# Minibinder design against an ASCH domain protein

The target is an ASCH domain-containing protein from Pirellulales, and the sequence used may be just one domain of it. The binding site combines its N-terminal segment with nearby strands, loops and helices. A 74-residue minibinder meets this surface mainly through two helices.

Target sequence: MLLFKKKFLPAIRSGEKTQTIRLWKWRMMRPGQRSYIPGAGYVAILQVEPVALAALTDADAIPDGFATADALRHELSTIYGDKLAAGYQAFRVVFRVTGEAK

Starting binder: GKEEYEAYKQLIMEVIDEFEFAKKLLDKDLFKSFKNYLKQQMKNPKFKKYPKEAKDFLKYIVKEIDKIIKKLNQ

Backbone model:
Amino acid sequence: MLLFKKKFLPAIRSGEKTQTIRLWKWRMMRPGQRSYIPGAGYVAILQVEPVALAALTDADAIPDGFATADALRHELSTIYGDKLAAGYQAFRVVFRVTGEAK
Amino acid sequence: GKEEYEAYKQLIMEVIDEFEFAKKLLDKDLFKSFKNYLKQQMKNPKFKKYPKEAKDFLKYIVKEIDKIIKKLNQ
């Protein structure tokens, strides 16, 4: 499953938000996996790939639901500050809502 | 089965990681949705085949979520 703040759920349900960046010690999800977003429904995981946070562009931030890469990096720093210092790997997770009602 | 064994391991690892993530956010609606999802998973027939330690862990996490929600209501 993937947890999100309530404010992101409408954009996830509409398909406007199709990406999240998660910091993991190792890959927690694989392309082709089915997952669940509480409050939004089932999703297909389409991509899971390592990403350098410093290399994110404003275009990269849009599918995550952020207007700019700086806004996205700020949010990640607020959530993950200690894991960034510990050298955790950032993974770009691309997903699509499957339309299943649950 | 092998698929059931891998499925419970994946669930437990995701719960650990997502619980730490949720604690960074401290969002009450997120915790409520998380709790409801975990309760739904514990009603799944596959849950009855999980090891006792995994079942006890999920029940423990639900109780911890309830404590956090109560604190956020104050």

All structures and effects on binding are computed, with no experimental measurement. Each mutant is made from, and compared with, the best design so far, called the baseline.

## 1. Met13Lys and Lys24Arg

This mutant scores above the starting design and becomes the baseline. Both mutations lie in the binder's first helix. Lys13 rests on target Met28, as methionine did. Arg24 keeps lysine's contact with target Ile79 and salt bridge to Asp82, adds a hydrogen bond to the Ile79 backbone, and reaches Tyr80 and Lys83. Its broader guanidinium group may explain the gain, despite the nearby positive charge of Lys83.

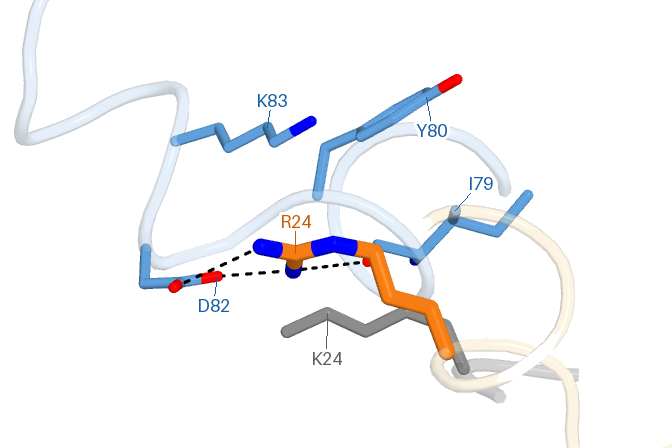
Lys24Arg beside target Ile79, Tyr80, Asp82 and Lys83, with the old side chain gray, the new one orange and target residues blue. In every panel, a dashed line is a polar contact in that particular model; a bond that most other predictions lack is treated as absent in the text.

## 2. Lys13Gly, Glu14Leu, Leu25Trp and Phe34Tyr

The result falls far below the baseline. Gly13 hardly reaches target Met28. Leu14 trades glutamate's hydrogen bonds to the target's Met1 backbone and Gln33 for nonpolar contacts with Trp24, Met28 and Met29. Trp25 shifts off target Ile79 toward Leu3 and Phe4, while Tyr34 keeps the same partners. Lost hydrogen bonds and a helix-weakening glycine are plausible causes.

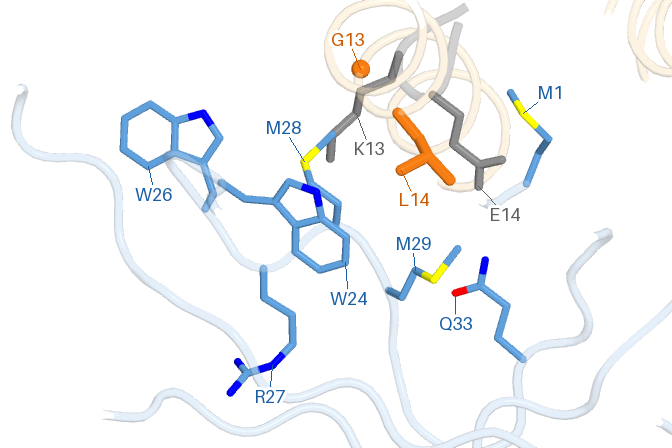
Glu14Leu and Lys13Gly near target Met1, Trp24, Met28, Met29 and Gln33.

## 3. Glu14Lys, Glu20Pro, Phe21Trp and Asp27Ala

This combination scores far below the baseline, and the binder cannot be placed reliably. Lys14 reverses the charge of a hydrogen-bonding residue, and Trp21 enlarges a ring that sat among target Leu3, Arg22, Ile79 and Tyr80. Ala27 shortens a loop residue beside target Lys5. Glu20 had no steady partner, but proline could disrupt the first helix.

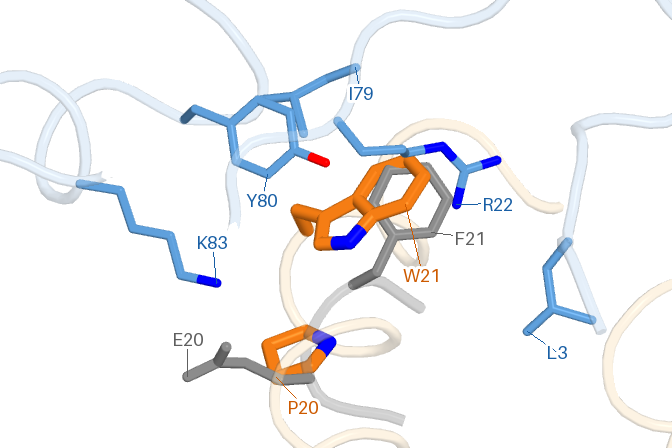
Phe21Trp and Glu20Pro, laid onto the earlier design's pose, near target Leu3, Arg22, Ile79, Tyr80 and Lys83.

## 4. Glu20His and Leu30Tyr

The pair lands far below the baseline, with no dependable binding geometry. Leu30, in the second helix, lay against target Leu3 and Phe4, where tyrosine may be too bulky. Position 20 had no persistent contact, though a role for histidine cannot be excluded.

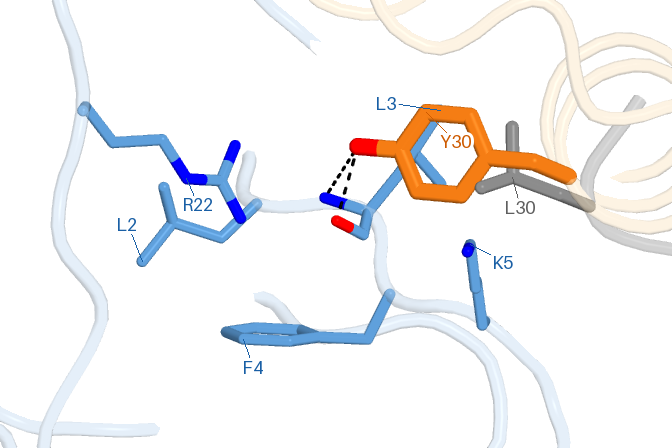
Leu30Tyr beside target Leu2, Leu3, Phe4, Lys5 and Arg22.

## 5. Phe21Ile and Leu30Ala

This mutant scores far below the baseline, and its placement is uncertain. Both original side chains touched target Leu3, one from each helix. Shrinking them together probably leaves that hydrophobic patch poorly covered.

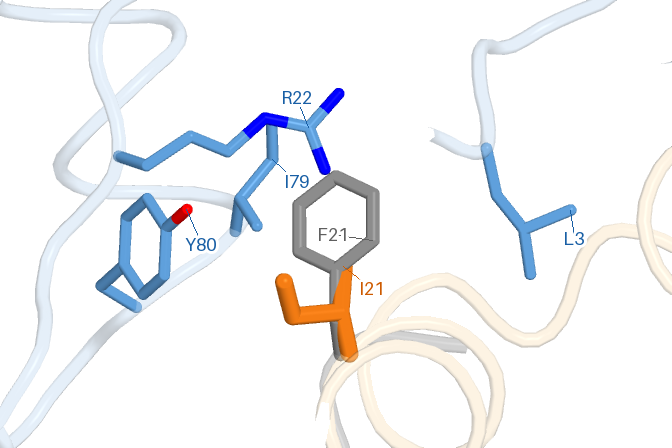
Phe21Ile among target Leu3, Arg22, Ile79 and Tyr80.

## 6. Arg24Lys and Gln40Glu

These mutations score below the baseline. Lys24 retains target Ile79 and the Asp82 salt bridge, but loses the backbone hydrogen bond and the reach to Tyr80 and Lys83. Position 40 has no steady target contact in either form. Together with mutant 1, this suggests a preference for arginine at 24, although neither mutant isolates it.

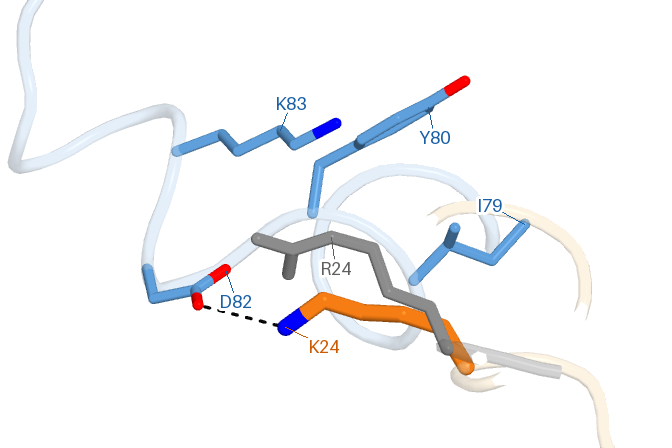
Arg24Lys beside target Ile79, Tyr80, Asp82 and Lys83.

## 7. Lys13Met and Glu18Asp

The mutant comes in below the baseline. Met13 touches target Trp26 as well as Met28. Asp18 stays against target Met1 and Leu3, but loses glutamate's Leu2 contact, hydrogen bond to the Leu3 backbone and salt bridge to Arg22. The charge is unchanged, so the shorter reach is a likely problem.

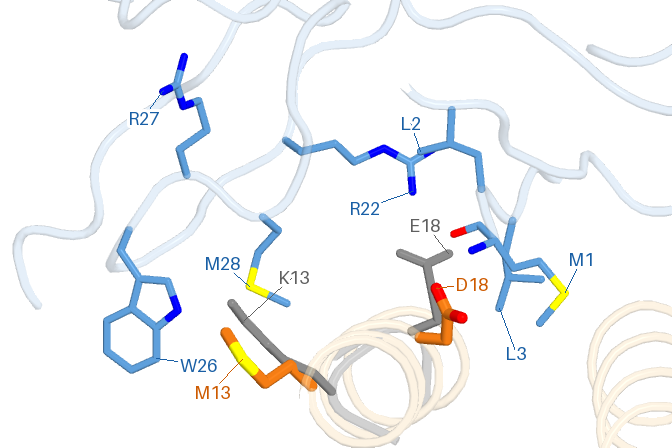
Glu18Asp and Lys13Met near target Met1, Leu2, Leu3, Arg22, Trp26 and Met28.

## 8. Glu18Leu and Tyr37Phe

This design scores below the baseline. Leu18 lies against target Met1 and Leu3 but cannot make glutamate's polar bonds. Phe37, in the second helix, keeps target Met1 and loses Tyr36 and Pro38. Binder Glu14 also loses its hydrogen bond to target Gln33, so several losses may contribute.

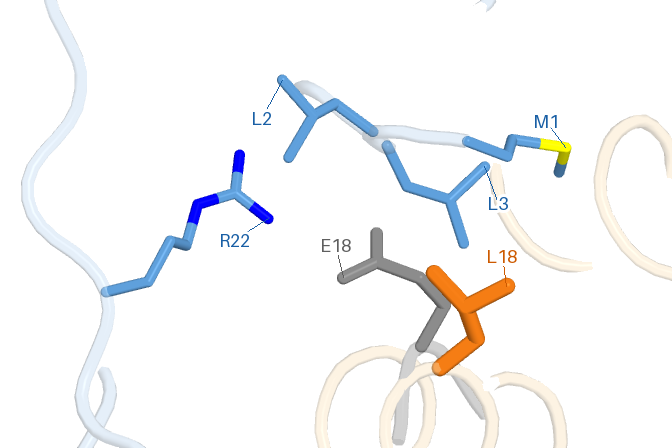
Glu18Leu beside target Met1, Leu2, Leu3 and Arg22.

## 9. Phe21Tyr and Gln41Val

Scoring above the baseline, this mutant replaces it. Tyr21 keeps the ring against target Arg22, Ile79 and Tyr80. Its Leu3 contact drops out here but returns in later models. Position 41 has no stable partner before or after. A hydroxyl could suit the partly polar surroundings of position 21, but no new contact explains the gain.

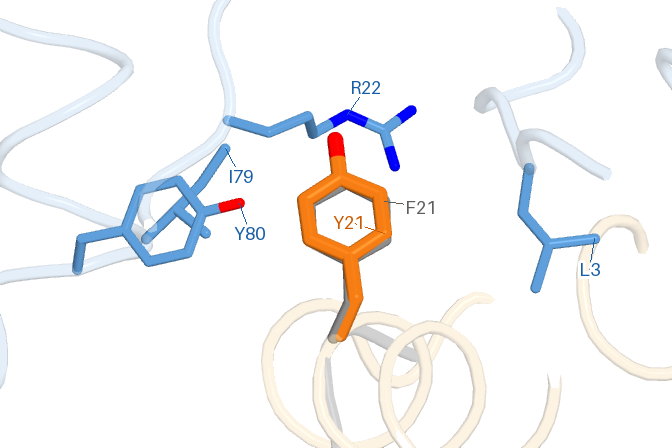
Phe21Tyr among target Leu3, Arg22, Ile79 and Tyr80.

## 10. Leu30Ile and Ser33Ala

The pair scores below the baseline. Ile30 adds target Lys5 to leucine's partners, Leu3 and Phe4, while position 33 only grazes target Pro38 either way. Binder Asp27 loses target Lys5, and Val15 loses Met1. These small shifts give no clear explanation.

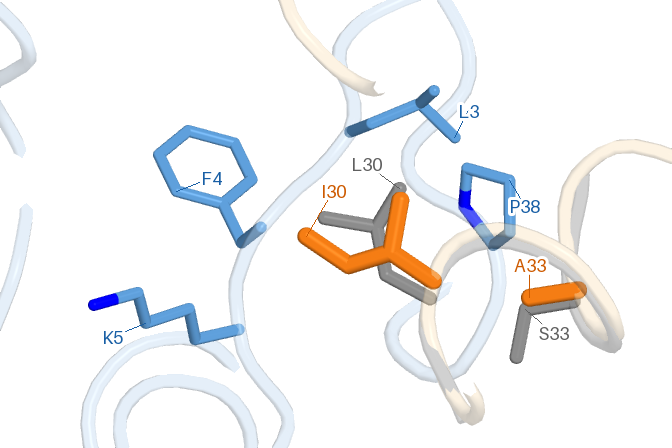
Leu30Ile and Ser33Ala near target Leu3, Phe4, Lys5 and Pro38.

## 11. Lys9Leu and Leu30Ile

This mutant also ends up below the baseline. Ile30 again gains target Lys5 as binder Asp27 loses it. Position 9, in the first helix, has no lasting target contact with either side chain, and the contacts leave the cause unclear.

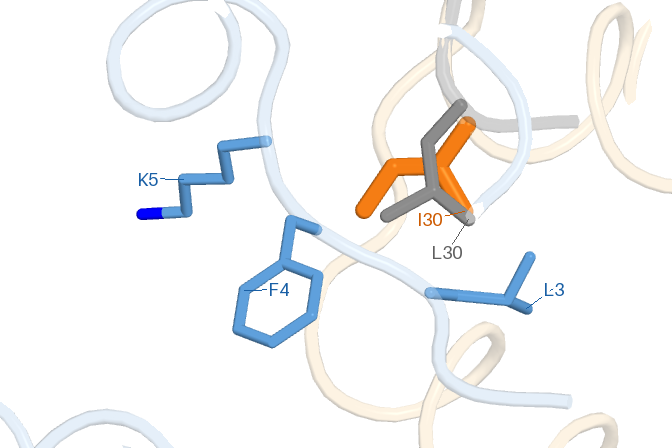
Leu30Ile beside target Leu3, Phe4 and Lys5.

## 12. Tyr8Gln, Asp17Ser, Leu30Ile and Asn44Gln

The combination scores above the baseline, and all four mutations carry forward. Ser17 stays against target Met28 but gives up aspartate's hydrogen bond to Trp24. Binder Gln10 gains a hydrogen bond to target Gln33, while positions 8 and 44 have no steady partners. Ile30 makes the same contacts as in mutants 10 and 11, so the difference probably comes from the accompanying mutations, perhaps through a small adjustment of the first helix.

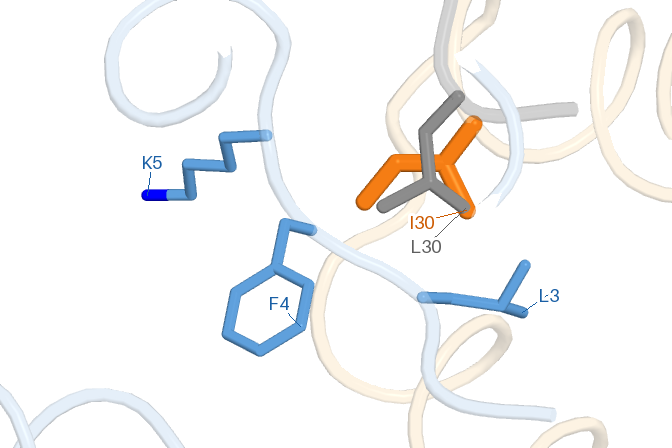
Leu30Ile against target Leu3, Phe4 and Lys5.

## 13. Glu14Ile, Glu18Leu, Leu25Val and Ile30Glu

This set drops far below the baseline. Ile14 and Leu18 lose the glutamates' polar bonds to target Met1, Gln33, Leu3 and Arg22. Val25 keeps target Lys5 and Ile79. Glu30 leaves target Leu3 and Phe4 and hydrogen-bonds to the Lys6 backbone. Binder Gln10 loses its hydrogen bonds too. New polar contacts elsewhere apparently fail to compensate.

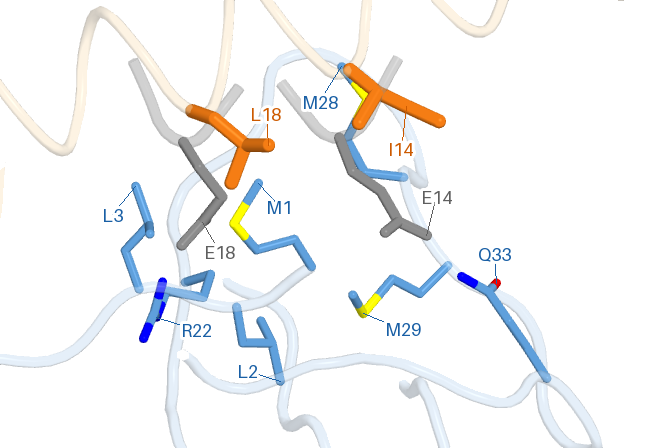
Glu18Leu and Glu14Ile near target Met1, Leu3, Arg22, Met28 and Gln33.

## 14. Gln10Thr, Tyr21Lys, Leu25Lys and Ser33Arg

The mutant scores far below the baseline. Thr10 loses the hydrogen bonds to the target's Met28 backbone and Gln33. Lys21 and Lys25 put positive charges beside target Arg22 and Lys5, and lose Leu3 and Ile79, respectively. Arg33 gains hydrogen bonds to the backbones of target Phe4 and Pro38, but repulsion and lost contacts probably outweigh them.

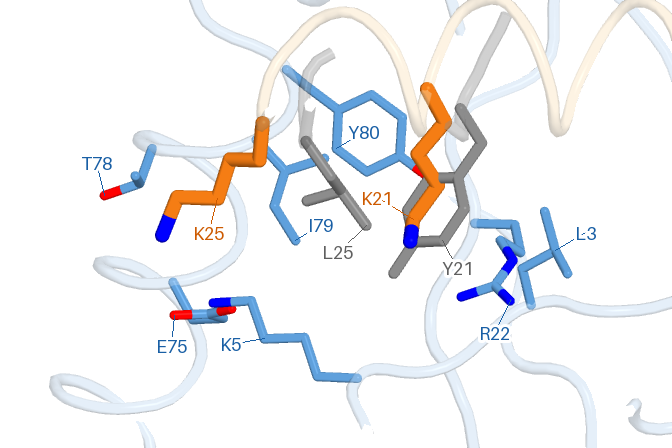
Tyr21Lys and Leu25Lys near target Leu3, Lys5, Arg22, Ile79 and Tyr80.

## 15. Glu14Met, Glu18Lys, Ile30Leu and Phe34Met

These mutations score far below the baseline and yield no trustworthy arrangement. Both hydrogen-bonding glutamates are gone, and Lys18 would bring a like charge toward target Arg22. Met34 removes a ring that covered target Met1 and Leu3. Leu30 served in earlier baselines, making it the least likely cause.

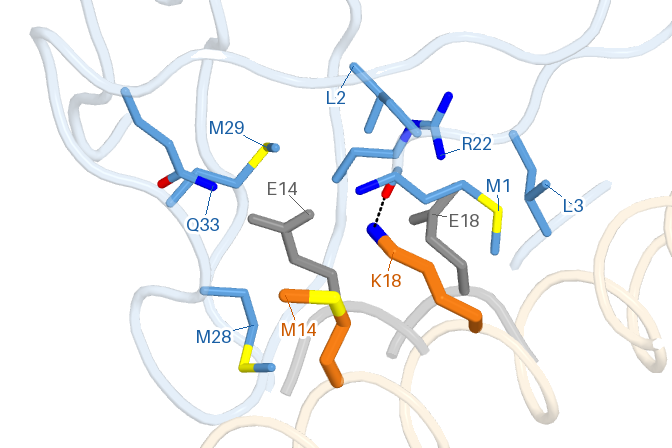
Glu18Lys and Glu14Met near target Met1, Leu3, Arg22, Met29 and Gln33.

## 16. Lys13Asn, Glu14Thr, Ile30Gln and Tyr37Gly

The result is far below the baseline, with the binder's position unresolved. Asn13 and Thr14 shorten side chains that reached target Met28, and Met1 and Gln33, respectively. Gln30 puts a polar group where isoleucine met target Leu3 and Phe4. Gly37 removes the ring beside target Met1, Tyr36 and Pro38. Support probably weakens along both helices.

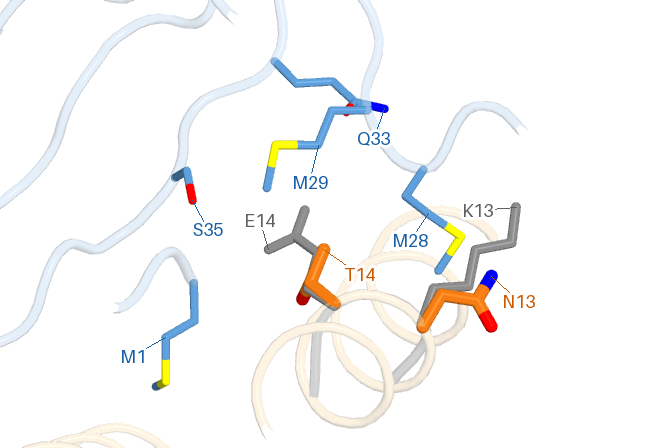
Glu14Thr and Lys13Asn near target Met1, Met28, Met29, Gln33 and Ser35.

## The best design

Mutant 12 is the best overall. It scores far above the starting design and has a confidently predicted interface. It carries Tyr8Gln, Met13Lys, Asp17Ser, Phe21Tyr, Lys24Arg, Leu30Ile, Gln41Val and Asn44Gln.

Final binder: GKEEYEAQKQLIKEVISEFEYAKRLLDKDIFKSFKNYLKQVMKQPKFKKYPKEAKDFLKYIVKEIDKIIKKLNQ

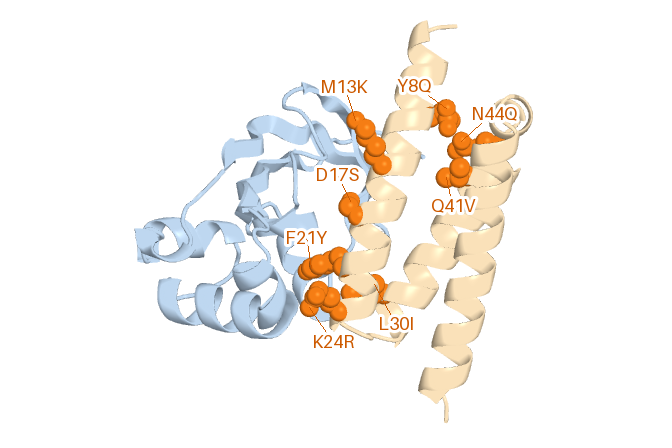
The final complex, with the target pale blue, the binder pale orange and side chains that differ from the start shown as orange spheres.

## What this target wants

Every mutant combines mutations, so preferences at single positions are inferences. The predictions favor polar side chains with enough reach along the binder's first helix. Gln10 and Glu14 hydrogen-bond to target Gln33 and to the backbones of Met28 and Met1, respectively. Glu18 engages the target's Leu3 backbone and Arg22, which neither aspartate nor leucine does.

They also favor hydrophobic cover for the target's N-terminal segment and Ile79. That means tyrosine or phenylalanine at binder position 21, leucine at 25, leucine or isoleucine at 30, and the rings of Phe34 and Tyr37 against target Met1. Arginine appears to suit position 24, beside target Ile79 and Tyr80.

The predictions disfavor replacing Glu14 or Glu18, adding positive charge at 18, 21 or 25, and making position 30 tiny, bulky or polar. Glycine and proline in the contacting helices appear only in designs that score far below their baseline.